The binder covers a stretch of β-sheet and its adjoining loops on YigI, a medium/long-chain acyl-CoA thioesterase from Alphaproteobacteria. This surface is rich in arginine, with aspartates, leucines and valines in between.

Target sequence: MTDLRSPEGLQAALDRSPFQHFLGIEVEHLDLEAPRIDFRLPFQPSLARQAGDDQLHGGVLASLIDIAGDYVLAVQLGYFVPTIDLRTDYLRPSRGTVRASAEIVRCGRSVGVADVTVFDGGDRKVAVGRCLYATRTP

Starting minibinder, 85 residues: MKRKVKGVIISVRVNVFDDEGGEIDLKEVKKILKKLEPEIKKDIEKLLKELEKNDDKLDKRTTKSIKVGNVVALAEVTVKEVDLE

Here is the predicted structure of the unmutated complex.
Amino acid sequence: MTDLRSPEGLQAALDRSPFQHFLGIEVEHLDLEAPRIDFRLPFQPSLARQAGDDQLHGGVLASLIDIAGDYVLAVQLGYFVPTIDLRTDYLRPSRGTVRASAEIVRCGRSVGVADVTVFDGGDRKVAVGRCLYATRTP
Amino acid sequence: MKRKVKGVIISVRVNVFDDEGGEIDLKEVKKILKKLEPEIKKDIEKLLKELEKNDDKLDKRTTKSIKVGNVVALAEVTVKEVDLE
């Protein structure tokens, strides 16, 4: 099984999923004590809002938020959990490569909650989200 | 000097669940919401004051929680300035 408590293991999990692989999400940093995961999402033309534009599609940011929240809970739990509810707030247009930071609000026995913040290359917040997951043991 | 904005979105979300995966009684949900109402109202007022004083357009958010037996309620209040440009 993939080691979900190492950056390499988390990256392997990202690369194994067709959709996550398509998005090109990279693990930048893992703080096991928090826990907190920092991700990088390099810009790709296939993720652009429009052809020839370097603004990311809003759906890409929502997907990044959902995945990042799931992953930070997975660090704590040792397994991935399904999404119950996702809220995304778009604060500023995002251009080019973005980064995301995911932190746990609550890792309960039935429901887990994570917060995700997305930053542009200038470290400005471009989106934030709160994500709820069903954390029951499989 | 009071700050003026183009608009404001106020969002309140309360998540109520049994932390052991059991069922919850809707009467209990009503009791929990009654306990949370003054805290939610206070948080809205607090966040609006913070937005009024601060020219940062970022969202402002609070989280409160209550636990009664196994039932957990998480209340999130968010205040977001509308950016029309």
């Amino acid at each position: 099984m993939t080691d979900l408590r190492s950056p390499e293991g988390l990256q392997a999990a990202l690369d194994r999923s067709p959709f996550q692989h398509f998005l090109g999400i990279e693990v930048e940093h893992l703080d096991l004590e928090a826990p907190r995961i920092d991700f990088r999402l390099p810009f790709q033309p296939s993720l652009a809002r429009q052809a020839g534009d370097d603004q990311l599609h809003g759906g890409v940011l929502a997907s990044l938020i959902d995945i990042a929240g799931d992953y930070v809970l997975a660090v704590q739990l040792g397994y991935f959990v399904p999404t119950i509810d996702l809220r995304t707030d778009y604060l500023r247009p995002s251009r080019g490569t973005v980064r995301a930071s995911a932190e746990i609000v609550r890792c309960g026995r039935s429901v887990g909650v994570a917060d995700v913040t997305v930053f542009d290359g200038g470290d400005r917040k471009v989106a934030v989200g709160r994500c709820l997951y069903a954390t029951r043991t499989p | 000097m009071k700050r003026k904005v183009k608009g404001v979105i106020i969002s309140v979300r309360v998540n109520v669940f049994d932390d052991e995966g059991g069922e919850i009684d809707l009467k209990e949900v009503k009791k929990i919401l009654k306990k949370l109402e003054p805290e939610i109202k206070k948080d809205i007022e607090k966040l609006l004051k913070e937005l009024e004083k601060n020219d940062d357009k970022l969202d402002k958010r609070t989280t409160k929680s209550i636990k009664v037996g196994n039932v957990v309620a998480l209340a999130e209040v968010t205040v977001k300035e509308v950016d029309l440009e």

Every structure and change in binding described here is a computed prediction, not a measurement. Each variant makes two swaps in the parent, meaning the best design so far. Swaps always belong to the binder, and their partners to the target.

The first variant, L74I/E76Q, alters the binder's fourth strand, where L74 grazes target R106 and V113, and E76 forms a salt bridge with target R87 and rests against R130. Relative to the parent, predicted binding is weaker. The variant cannot be placed reliably on the target, so the lost charge pair is only a possible cause.

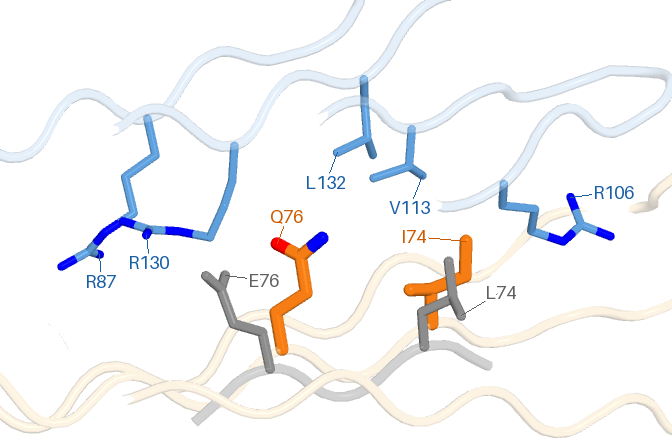
L74I/E76Q near target R87, R106, V113 and R130, with old side chains gray, new ones orange and target residues blue. The close-ups each come from a single predicted structure, whose polar contacts are dashed; a bond that most other predictions lack is treated as absent in the text.

F17G/E76K removes a first-strand ring lying against target R106 and V111, and reverses the charge facing R87. The computed verdict is a large loss. No dependable pose emerges, though both an emptied contact and a lysine among arginines could contribute.

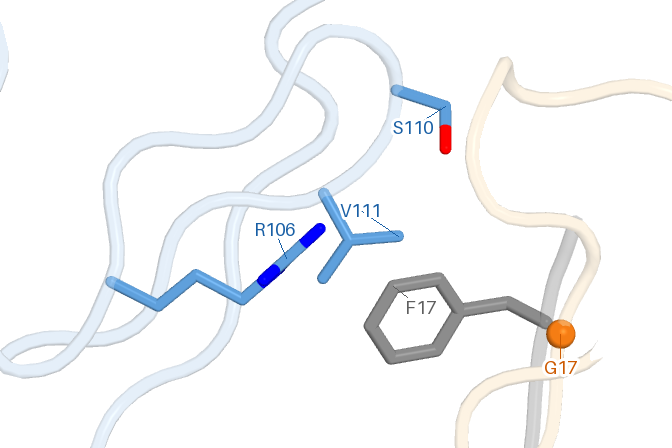
F17G, overlaid on the parent's pose, near target R106, S110 and V111.

In D19W/K80V, loop residue D19 starts out paired with target R106, while fourth-strand K80 hydrogen-bonds to the target's Y90 backbone and touches L91. When these swaps enter the parent, predicted binding is greatly weakened. The new arrangement is uncertain, but neither replacement can reproduce the original charged group.

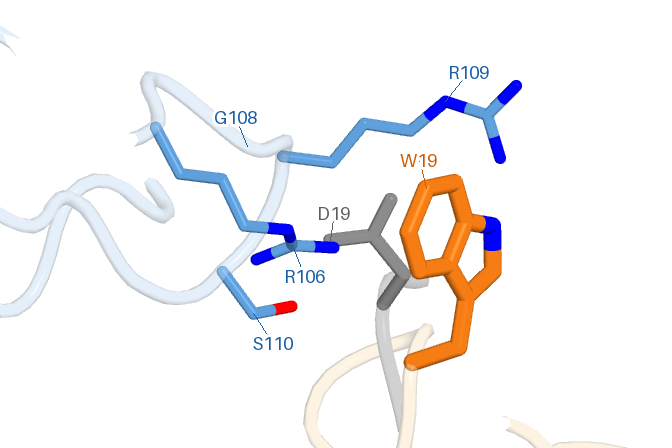
D19W beside target R106, G108, R109 and S110.

N15D/E20I changes first-strand N15, which touches target L132, and loop residue E20, which lies along R109 in a salt bridge. I'd call the pair about neutral for predicted binding. Both new residues keep the packing, and added contacts from binder R13 and L74 may offset the missing bridge. The parent stays.

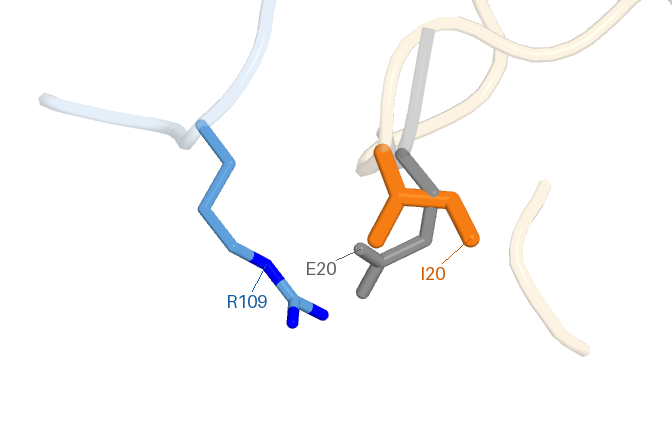
E20I beside target R109.

R13Q/E76R replaces two salt-bridging residues: first-strand R13, which pairs with target D85 and leans on R87, and E76, which pairs with R87. The modelled interaction is weaker than the parent's. Without a trustworthy pose, disrupted charge pairing remains a conjecture.

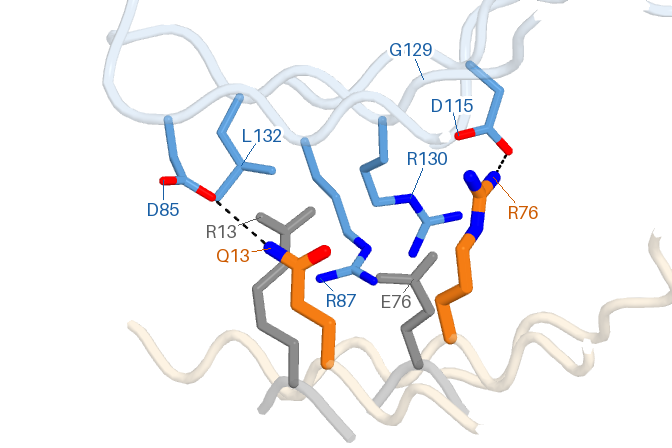
R13Q/E76R among target D85, R87, R130 and L132.

E20R/E76V takes away the glutamates paired with target R109 and R87. The prediction comes out as a loss. The binder's placement is unresolved, but a more positive face plausibly suits these arginines poorly.

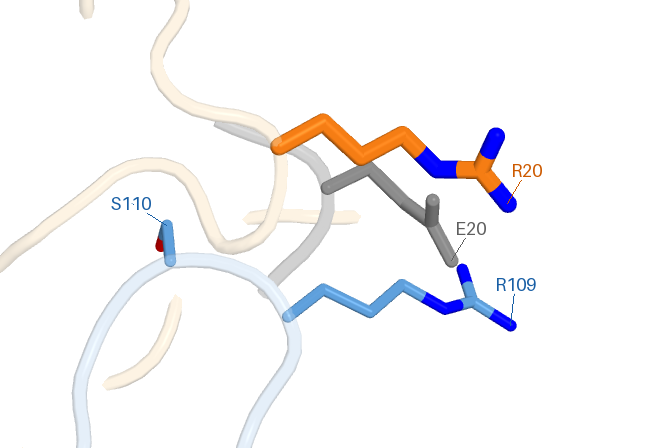
E20R near target R109 and S110.

F17L/L58F exchanges the ring against target R106 and V111 for leucine, and the second-strand leucine against R92 for a ring. With both introduced, expected binding falls sharply. No reliable structure shows which swap is responsible.

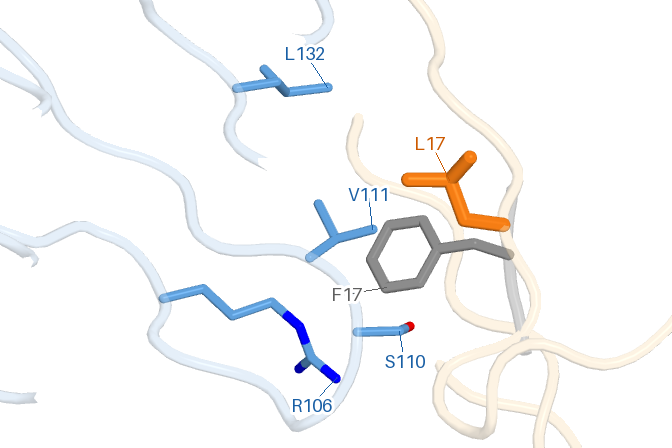
F17L near target R106, V111 and L132.

R13H/F17W alters the arginine paired with target D85 and the ring against R106 and V111. I'd rate it roughly even in predicted binding, and it is not kept. H13 touches target R87 without the salt bridge, while W17 retains both contacts, suggesting that position 17 has room for a larger aromatic.

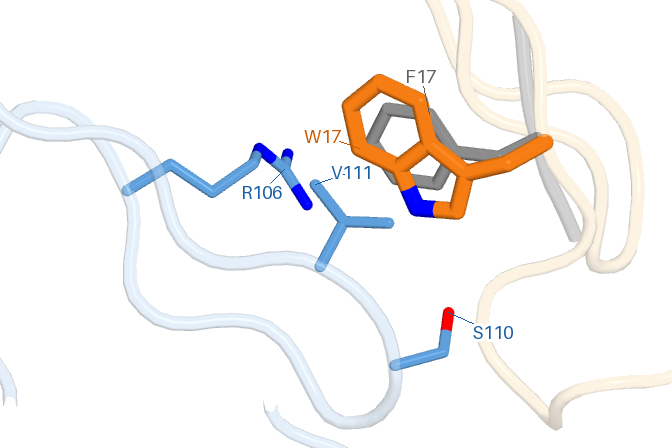
F17W beside target R106, S110 and V111.

D59Y/S65E changes second-strand D59, which touches target L91, and loop residue S65, which has no lasting partner. Relative to the parent, the predicted interaction is stronger, and this variant becomes the parent. Y59 hydrogen-bonds to target D89 and packs against D89, L91 and V128. E65 pairs with target R106, and binder K80 gains a bridge to D89. Removing an acid near an aspartate and adding one near an arginine may both help.

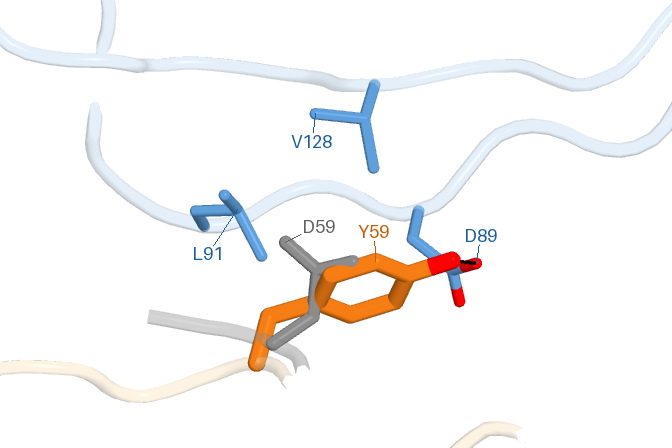
D59Y with target D89, L91 and V128.

T63L/E76S changes two neighbours of target R130: loop residue T63 hydrogen-bonds to it, and E76, no longer bridging R87 in this parent, rests against it. The computed verdict is neutral, so the parent stands. L63 makes only glancing contact, but S76 and the binder's T62 backbone now hydrogen-bond to R130, perhaps in compensation.

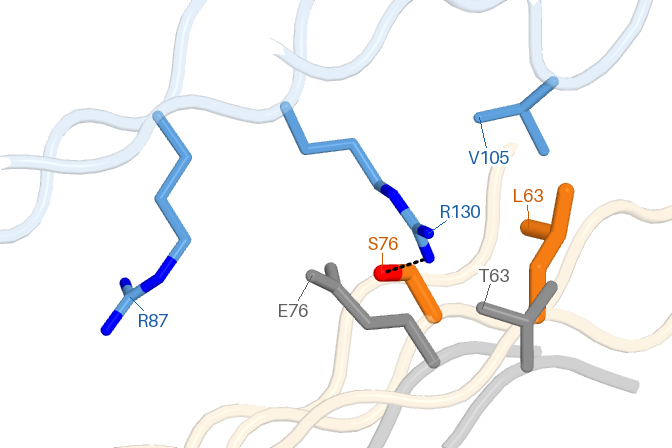
T63L/E76S near target R87, V105 and R130.

E20L/K80M replaces the partner of target R109 and the lysine that engages D89, L91 and the Y90 backbone. When the swaps are made, modelled binding weakens. Both new side chains still pack, but two salt bridges and the backbone hydrogen bond disappear, as does binder T78's bond to target R87. Nonpolar contact alone seems not to repay these losses.

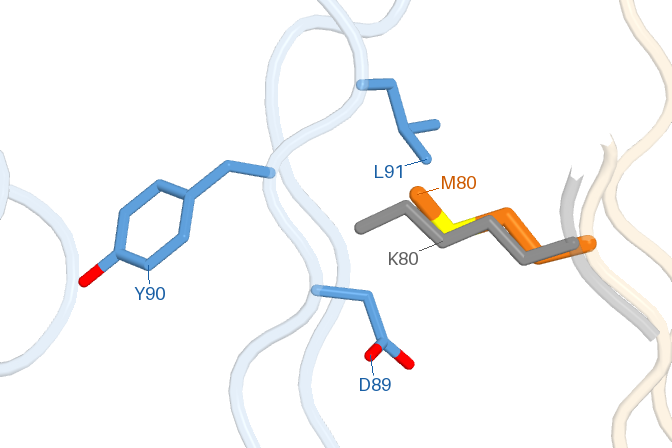
K80M beside target D89, Y90 and L91.

E20D/E65W changes the glutamates paired with target R109 and R106. I'd call it a draw for predicted binding, leaving the parent in place. D20 keeps its bridge, W65 lies against R106, and binder D19 gains a bridge to R109. These may balance the loss of E65's charge pair and of F17's contact with R106.

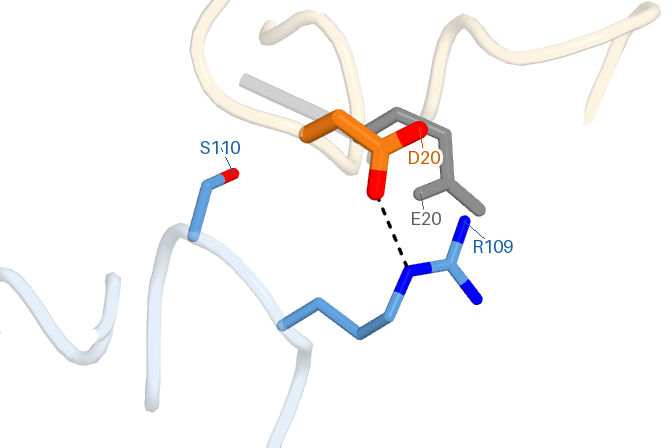
E20D near target R109 and S110.

R13Y/E76Y replaces the arginine contacting target D85 and R87 and the glutamate resting on R130. Compared with the parent, predicted binding is far stronger, and both swaps are carried forward. Y13 hydrogen-bonds to target D85 and packs against D85, R87, R130 and L132, while Y76 lies on R130. Nearby, binder K57 and L58 gain contacts as Y59 loses its hold on target D89 and L91. Tyrosine offers arginines a flat face while retaining a polar tip, a likely advantage here, although the credit cannot be divided.

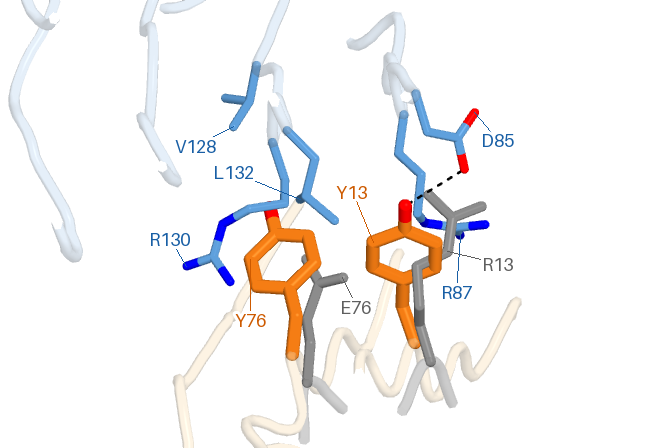
R13Y/E76Y among target D85, R87, R130 and L132.

D18N/Y76S alters first-strand D18, whose backbone hydrogen-bonds to target S110, and the ring on R130. The predicted verdict is a loss. N18 keeps the backbone bond, whereas S76 hardly reaches R130 and binder S11 loses its bond to R87. The missing ring is the likelier cause; serine's earlier neutral showing was against glutamate, with a different companion swap.

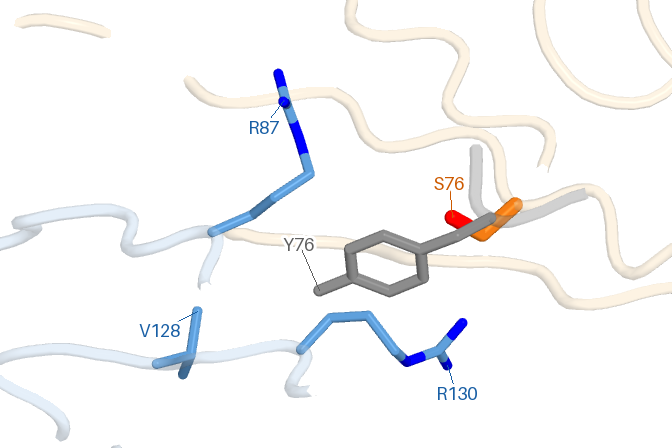
Y76S near target R87, V128 and R130.

E65S/Y76S removes the acid paired with target R106 along with the ring on R130. When both serines are introduced, computed binding is greatly weakened. S65 finds no stable partner, and S76 only brushes R130. The steeper drop than with D18N/Y76S suggests that E65's salt bridge matters.

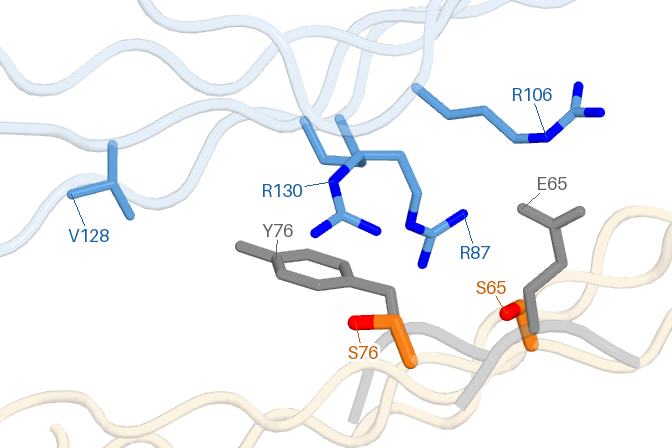
E65S/Y76S near target R87, R106, V128 and R130.

In F17I/D19N, the parent's F17 touches target V111, and D19 pairs with R106 and bonds to the R109 backbone. I'd count this a setback for predicted binding. I17 still touches V111, and N19 keeps the R109 bond and adds backbone bonds with S110, but loses the salt bridge. Either the absent charge or the absent ring could be responsible.

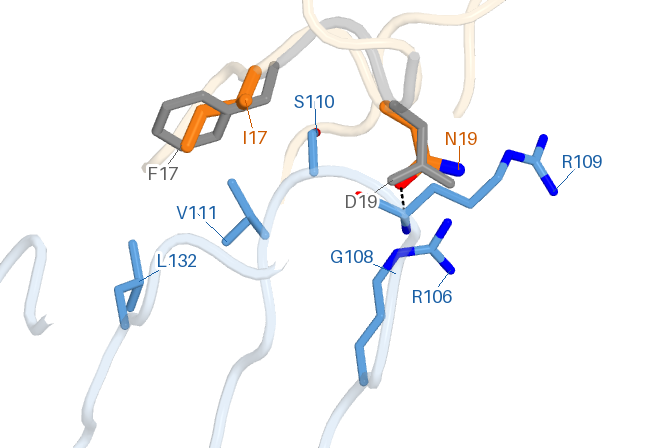
F17I/D19N beside target R106, R109, S110 and V111.

N15Y/D18T changes the asparagine against target L132 and the aspartate whose backbone bonds to S110. Relative to the parent, the expected interaction is weaker. T18 keeps its bond, and Y15 touches target V113, R130 and L132 and hydrogen-bonds to R130. These richer contacts do not explain the decline, though binder Y13 loses contact with R130, hinting at competition between the rings.

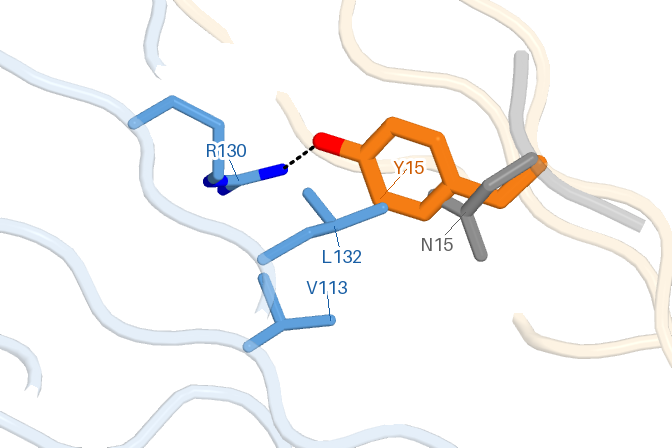
N15Y with target V113, R130 and L132.

D19E/L74I alters two partners of target R106: D19 pairs with it while bonding to the R109 backbone, and L74 packs against it. The modelled result is a loss. E19 keeps the bridge but trades the R109 bond for one to S110, and I74 merely skims the target. Length and branching may matter even when chemical character is preserved.

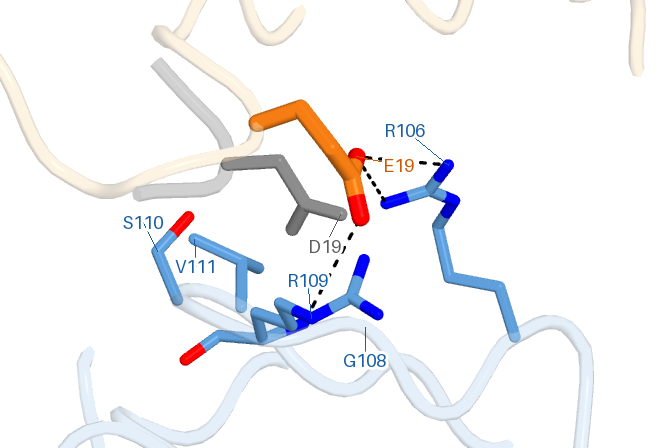
D19E near target R106, R109, S110 and V111.

S11H/F17L changes first-strand S11, which hydrogen-bonds to target R87, and the ring on V111. With these swaps in the parent, predicted binding is much weaker. H11 bonds to and packs against R87, and L17 still touches V111, so local contacts explain little. Binder Y13 loses contact with target R130, and K57 its packing on L91 and R92, which may signal a wider shift.

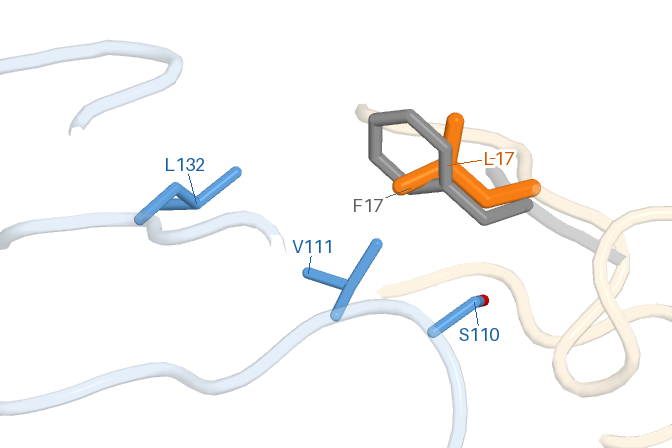
F17L beside target S110, V111 and L132.

The best design overall is R13Y/D59Y/S65E/E76Y, predicted to bind far better than the start and modelled with a confident interface.

Final sequence: MKRKVKGVIISVYVNVFDDEGGEIDLKEVKKILKKLEPEIKKDIEKLLKELEKNDDKLYKRTTKEIKVGNVVALAYVTVKEVDLE

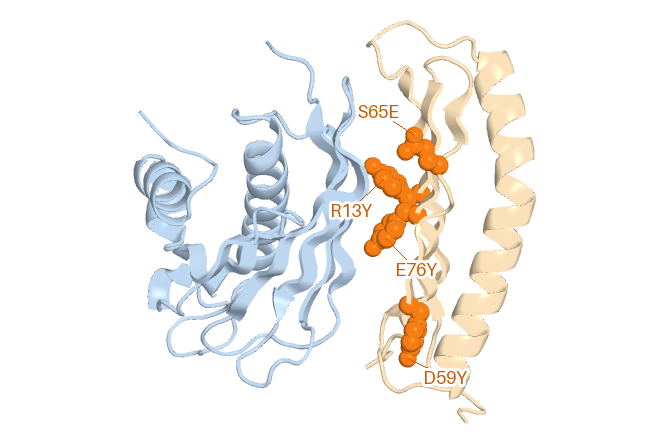
The final complex, with the target pale blue, the binder pale orange and side chains that differ from the start as orange spheres.

The predictions favor a binder that lays aromatic rings on this target's sheet and meets its flanking charges with opposite ones. Tyrosines at binder positions 13 and 76 together cover target D85, R87, R130 and L132. Acids at 19 and 65 pair with target R106, while lysine at 80 pairs with D89. Y59 arrives in a favorable pair, but binder K57 and L58 later cover its patch, so its lasting contribution is uncertain. Position 20, facing target R109, appears more tolerant.

At position 17, against target V111, the predictions favor an aromatic: every variant with glycine, leucine or isoleucine there fares worse, although each carries a second swap. They likewise argue against positive charge at 76, trimming Y76 to serine, nonpolar replacements for K80 and, more tentatively, bulky rings at 11 and 15 or isoleucine at 74. Added contacts at one position appear to be of little use when they unsettle packing elsewhere.